The starting design was a 122-residue nanobody that had no confidently predicted pose on its target, a DUF4326 domain-containing protein. All structures and outcomes described here came from computation, and no affinity was measured.

Target sequence: MCRVLNARIVGKAPAPGRVYVGRPSKWGNPFVIGRDGSRAEVIAKYRAWLSSQPELLDALDELRGRDLVCWCAPHACHGDVLIELANRP

Starting nanobody: QVQLAESGGGLVQAGGSLRLSCAASGRTSSLSSMGWFRQAPGKERDFVAGINFRLGIIYYADSVKGRFTITRDNYKNTLYLQMDSLKPEDTAVYYCKGSTRNRETHTRTKVWGQGTLVTVSS

Predicted structure:
Amino acid sequence: MCRVLNARIVGKAPAPGRVYVGRPSKWGNPFVIGRDGSRAEVIAKYRAWLSSQPELLDALDELRGRDLVCWCAPHACHGDVLIELANRP
Amino acid sequence: QVQLAESGGGLVQAGGSLRLSCAASGRTSSLSSMGWFRQAPGKERDFVAGINFRLGIIYYADSVKGRFTITRDNYKNTLYLQMDSLKPEDTAVYYCKGSTRNRETHTRTKVWGQGTLVTVSS
Repeated sequence: MCRVLNARIVGKAPAPGRVYVGRPSKWGNPFVIGRDGSRAEVIAKYRAWLSSQPELLDALDELRGRDLVCWCAPHACHGDVLIELANRP
Repeated sequence: QVQLAESGGGLVQAGGSLRLSCAASGRTSSLSSMGWFRQAPGKERDFVAGINFRLGIIYYADSVKGRFTITRDNYKNTLYLQMDSLKPEDTAVYYCKGSTRNRETHTRTKVWGQGTLVTVSS
């Protein structure tokens, strides 16, 4: 199963089988914990927002089968949304 | 390799309804998504509604939510846009867009129809 990795541990540099999904990449979460709500609320906002982004939805195949790198692991984040949608059969 | 053909445009009174069709032909199994865009005179082409086939997600621009509905006839490879409660500001040329995917090369190509004019009179 593909995972969300922490860039503090694995680095954000390009690597085979990994994709950086934090800001400022196109996958970055535009919602901020605190300003835009709790962690759970921010993740829900990301899911709703992503579902209205046709170009990103078409691009999700780029993430299929890959580990995603951001800053949040082991805490939940938008990377969990991306893994779910990219790997849906 | 995929061709899109729109139909169903015309002149309608405000409050009325129209149904647009977008027939896909050619290598339609390569389509990953389809959608509708519109371009009013002097404006840029704006997103209206679309569907991502793999994810099963249907999405609408806020300006049309509750009034427009996407449906699909998988057998005919045709996407429909049911437009209800039409307003003069819906007047535009409506374009069908498709996205195709080559799974071997991981490339995507956009394809556009030629457009169909919708005029909503007050």

Residues were numbered sequentially along each chain, without an antibody numbering scheme. Each step altered the nanobody and was compared with the parent, meaning the best design up to that point.

The first step, K110Y in CDR3, was predicted to leave binding about as it was. Neither the lysine nor the tyrosine version settled convincingly on the target, so there were no contacts to interpret. The starting design remained the parent.

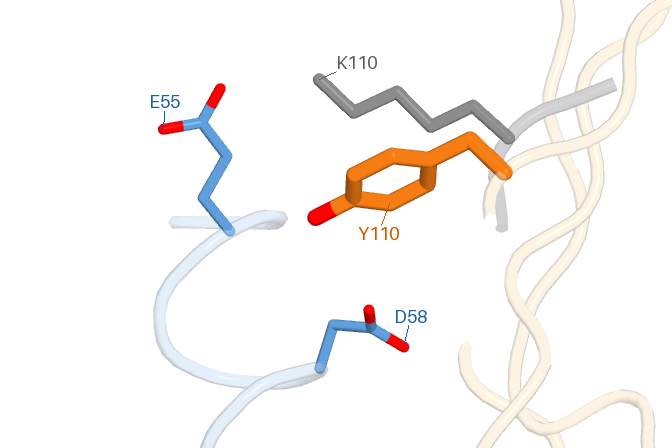
K110Y near target E55 and D58, with the old side chain in gray, the new one in orange and target residues in blue. These views use one predicted model apiece and draw its polar contacts as dashes; the text counts only contacts that most of the models share.

The CDR2 substitutions L55I and I57L were together expected to improve binding. A defined pose appeared, with I55 resting against target L60, D61, R64 and A86, and the nanobody's L57 against target R88. Both changes kept the side chain's size and hydrophobicity while moving its branch point, which suggested a better fit of shape. Their contributions could not be separated, and both were carried forward.

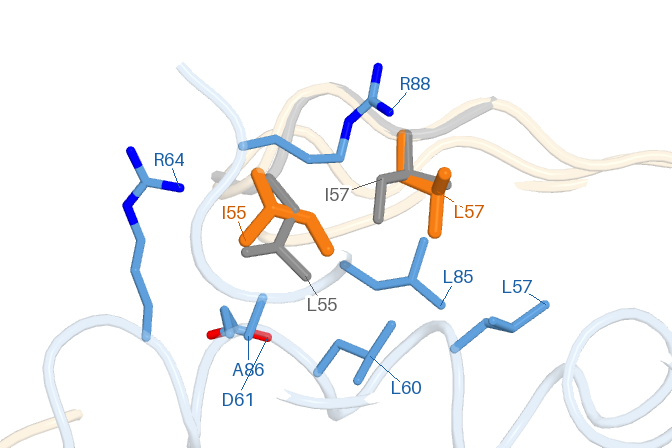
L55I and I57L among target L60, D61, R64, A86 and R88, with the old binder superimposed on the new pose.

According to the structural model, N52S in CDR2 left binding essentially unaffected. The asparagine had hydrogen-bonded to target D61 and to the backbone of target L57 and D58, whereas the shorter serine made no lasting contact. The nanobody's Y59 also lost its hydrogen bond to target D58, while its S99 gained one, perhaps in partial compensation. N52 was retained.

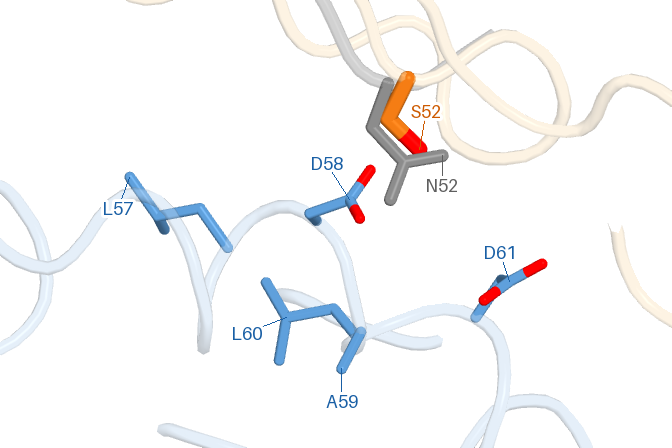
N52S beside target L57, D58 and D61.

Relative to the parent, the I55Q variant was probably the weaker binder. Glutamine still lay against target L60, D61 and A86 and added hydrogen bonds, but it no longer packed against R64. The nanobody's R54 now sat close to that like-charged arginine, and its N52 lost bonds to target D58 and D61. A polar amide seemed a poor exchange for isoleucine on this partly hydrophobic surface, and I55 stayed.

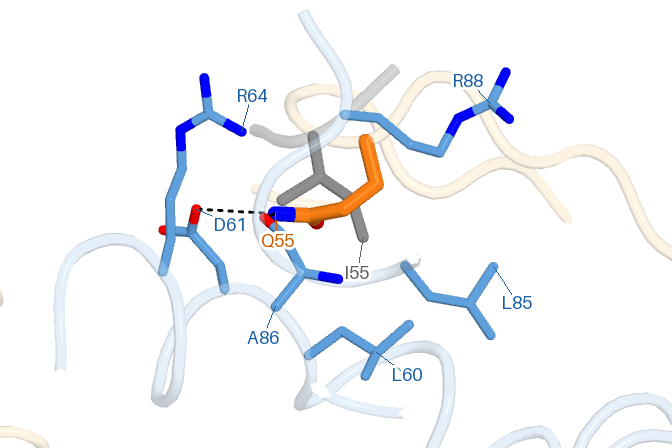
I55Q among target L60, D61, R64, A86 and R88.

The predicted effect of G56R, also in CDR2, was to strengthen binding. Arginine preserved the backbone hydrogen bond that glycine had made to target R88 and added a bond to the backbone of P89, the last residue of the target sequence. That extra anchor apparently outweighed the proximity of the positively charged target R64. The variant became the parent.

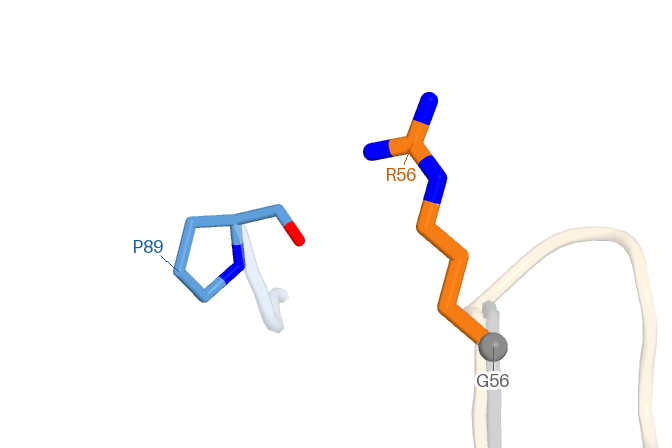
G56R beside target P89.

Combining L57D in CDR2 with S99K in CDR3 was expected to weaken binding severely. The nanobody's L57 had packed against target R88 and its S99 had only grazed target D58, but the variant could no longer be placed reliably. Losing a hydrophobic contact or crowding the interface with a longer side chain could each have been responsible. Neither substitution was kept.

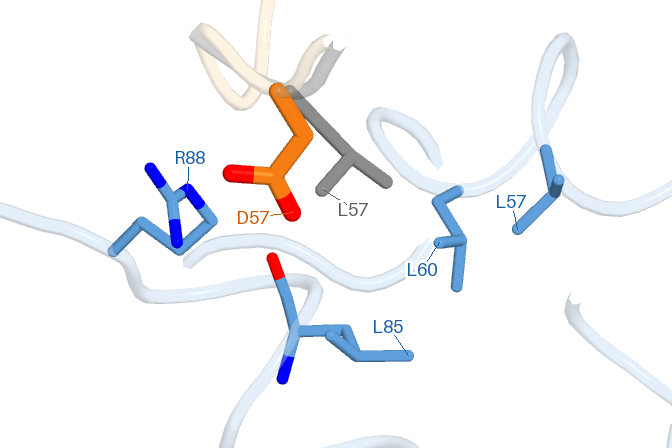
L57D near target L57, L60, L85 and R88, with the variant superimposed on the earlier design's pose.

In the structural model, N52Y decreased binding to the target. Tyrosine lay against target L57 and D58 but made none of the hydrogen bonds of asparagine. Since serine had given up the same bonds at little predicted cost, the bulk of the ring was the likelier problem. The parent was unchanged.

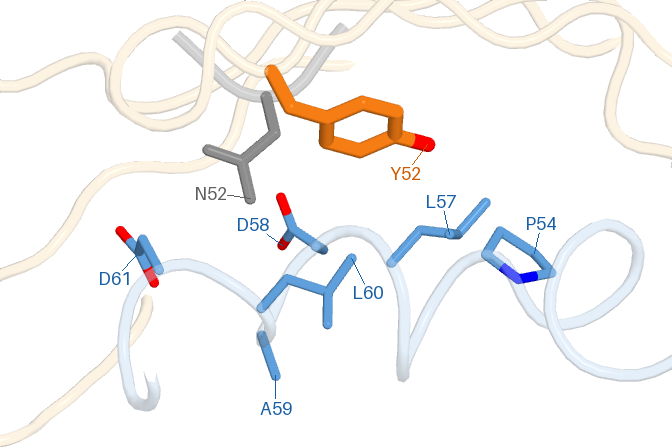
N52Y against target L57 and D58, near D61.

The variant carrying S33L in CDR1 and R54Y in CDR2 was probably a far weaker binder than the parent. S33 had hydrogen-bonded to target D58 and R54 had rested on target D61, and no dependable pose survived their replacement. Leucine could not donate a side-chain hydrogen bond and tyrosine lacked a positive charge, so either might have suited these aspartates poorly. The pair was discarded.

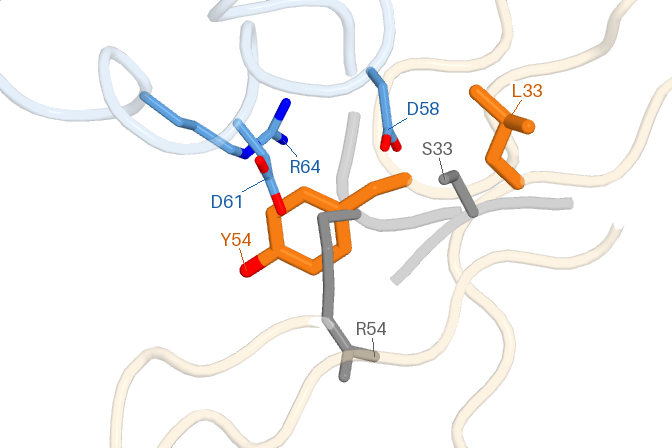
S33L and R54Y near target D58, D61 and R64.

Applied to the current parent, K110Y was predicted to strengthen binding greatly. Lysine had formed a salt bridge with target E55, while tyrosine had no persistent contact at all. Elsewhere in CDR3, however, R101 and R108 both gained packing against target E62. The benefit thus seemed indirect, perhaps arising from a change in how the loop sat, and may have required the pose that emerged with the CDR2 changes. Y110 was carried forward.

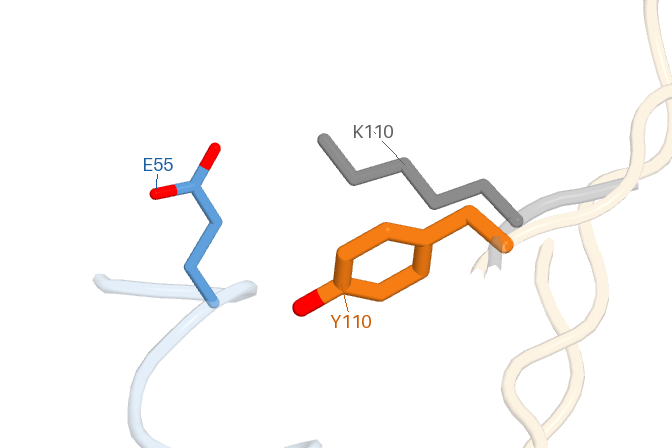
K110Y near target E55.

S32A in CDR1, together with R108K in CDR3, was expected to weaken binding. S32 had only brushed target D61, and alanine lost that contact. R108 had formed salt bridges with target D61 and E62, packed against A59 and E62, and hydrogen-bonded to the backbone of D58. Lysine kept the backbone bond but bridged D58 and D61 instead, and the nanobody's R101 also left target E62. Losing E62 was a plausible cause, although a role for S32A could not be excluded. Neither change was adopted.

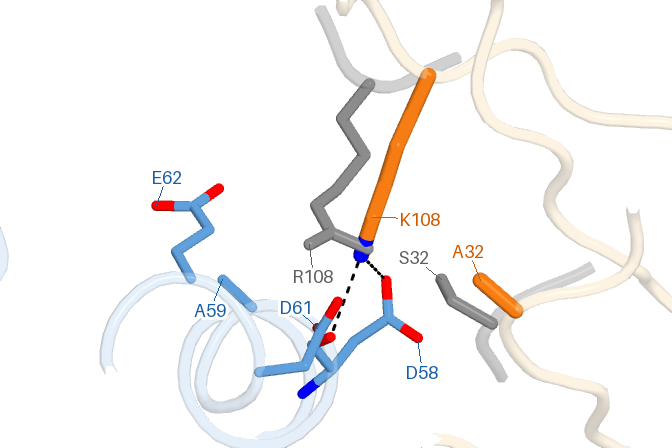
S32A and R108K near target D58, A59, D61 and E62.

According to the model, N52Y sharply decreased binding when introduced into the parent that now carried Y110. Packing against target L57 and D58 again replaced the hydrogen bonds of asparagine. This time the nanobody's R54 also came off target D61, its I55 lost a backbone bond to target R88, and its Y59 lost its bond to target D58. Despite new contacts with target L85, the ring appeared to unsettle much of CDR2, and N52 was kept.

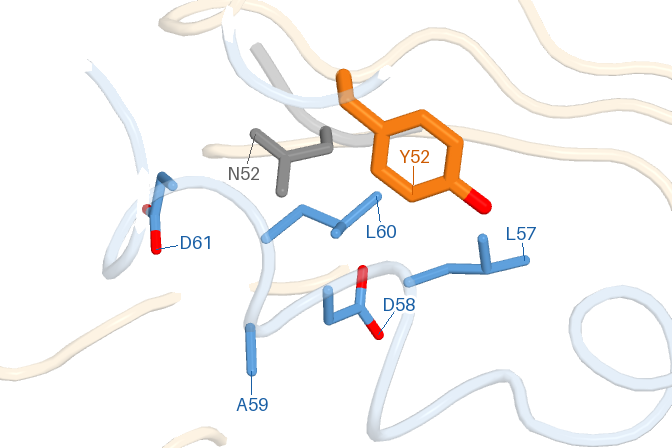
N52Y in the Y110 background, beside target L57, D58 and D61.

Compared with the parent, the variant with R101I and R108K in CDR3 was probably the weaker binder. Isoleucine lost the contact that R101 had made with target E62, and K108 again paired with target D58 and D61. The nanobody's R54 gained a salt bridge to target D61, but neither substituted position reached E62. This again suggested that the glutamate mattered, without isolating either substitution. The parent stood.

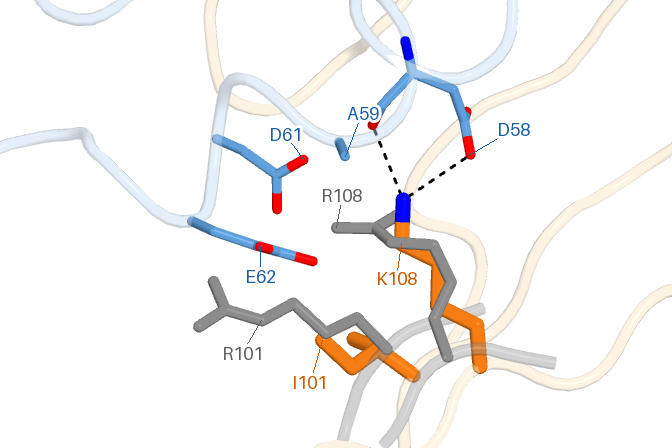
R101I and R108K near target D58, A59, D61 and E62.

The computed effect of R103E and E104Y in CDR3 was to leave binding much as it was. Neither position held a stable contact with the target before or after, which probably explained why even a charge reversal was tolerated. The substitutions were not carried forward.

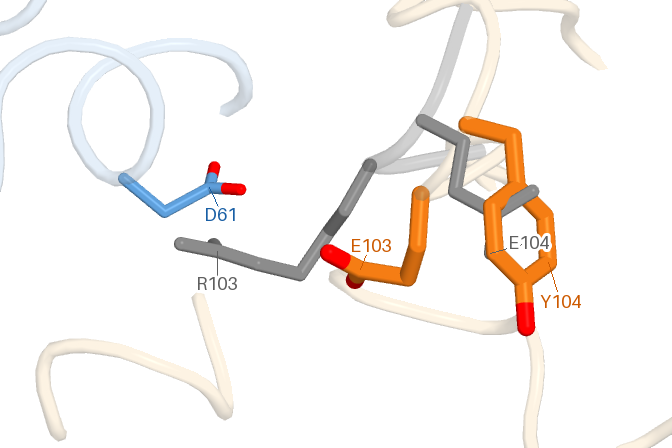
R103E and E104Y, shown with target D61.

S99R was expected to weaken binding. Serine had no regular contact in this parent, whereas arginine formed salt bridges with target D58, D61 and E62 and a hydrogen bond to the D58 backbone. Meanwhile, the nanobody's L57 came off target R88, its Y59 lost its bond to target D58, and its R101 left target E62. The new arginine may have competed for an acidic patch that R108 already occupied. S99 was retained.

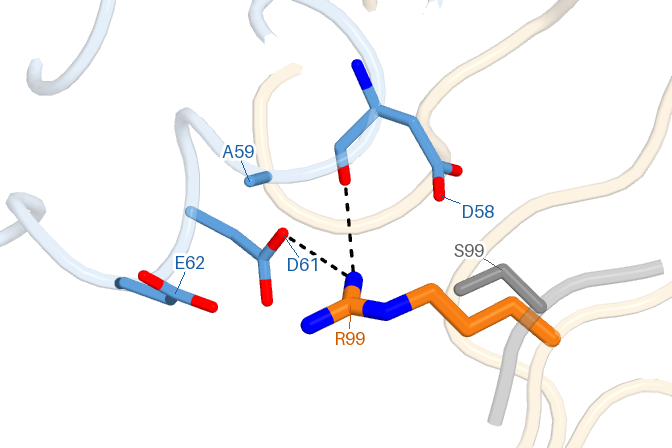
S99R beside target D58, D61 and E62.

When S99R was combined with R108K, the model showed binding to be roughly unaffected. R99 packed against target D58 and took over the salt bridges to D61 and E62, while K108 left the patch and lay near the like-charged target K26. Given the preceding step, this suggested that the patch accommodated an arginine from either position better than from both at once. The parent was not replaced.

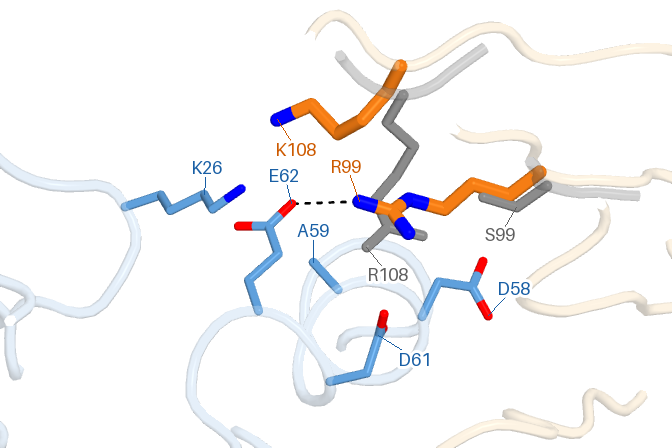
S99R and R108K with target K26, D58, D61 and E62.

Against the parent, the R56K variant was probably the weaker binder. Lysine preserved the backbone hydrogen bond to target R88 and avoided the close approach to R64, but it lost the bond to the backbone of P89. Glycine had also lacked that bond, so the advantage of arginine seemed to lie in its reach and hydrogen-bonding guanidinium group more than in charge alone. R56 was kept.

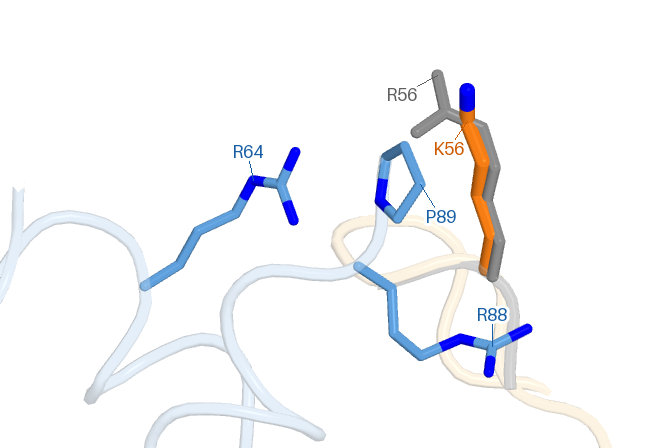
R56K near target R64, R88 and P89.

The best design overall carried L55I, G56R, I57L and K110Y. It was predicted to bind far better than the starting nanobody, although confidence in its modelled interface was only moderate.

Final nanobody: QVQLAESGGGLVQAGGSLRLSCAASGRTSSLSSMGWFRQAPGKERDFVAGINFRIRLIYYADSVKGRFTITRDNYKNTLYLQMDSLKPEDTAVYYCKGSTRNRETHTRTYVWGQGTLVTVSS

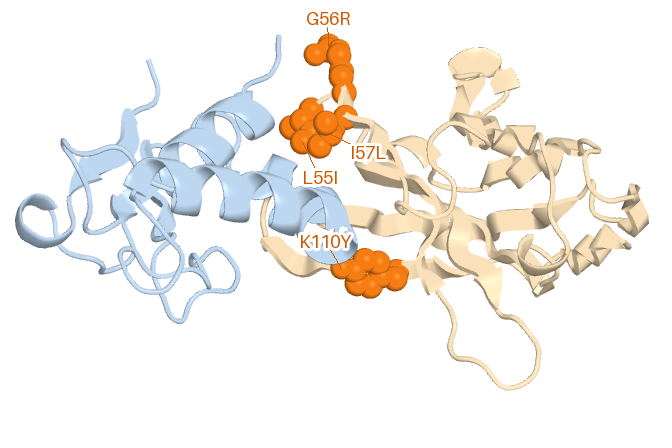
The whole final complex, with the target in pale blue, the nanobody in pale orange and the side chains that differ from the start as orange spheres.

The predictions favored a binder that covered both the acidic helical surface around target D58, D61 and E62 and the adjoining stretch from A86 to P89. In CDR2, they favored branched hydrophobic side chains, with I55 against target L60, D61 and A86 and the nanobody's L57 against target R88. Between these, an arginine at position 56 reached the target P89 backbone, and nearby position 52 suited a small polar residue. The nanobody's S33 and Y59 hydrogen-bonded to target D58, its R54 rested on D61 and its framework F47 lay against P54, although none of these was tested alone.

In CDR3, the predictions favored one arginine bridging target D61 and E62, from position 108 or about equally from 99, with R101 alongside in the best design. Tyrosine was preferred to lysine at 110 despite making no lasting contact, and positions 103 and 104 appeared tolerant. The models disfavored a bulky ring at 52, glutamine at 55, lysine at 56 and arginines at both 99 and 108. Added hydrogen bonds or salt bridges were not predicted to help when they came at the expense of the contacts around them.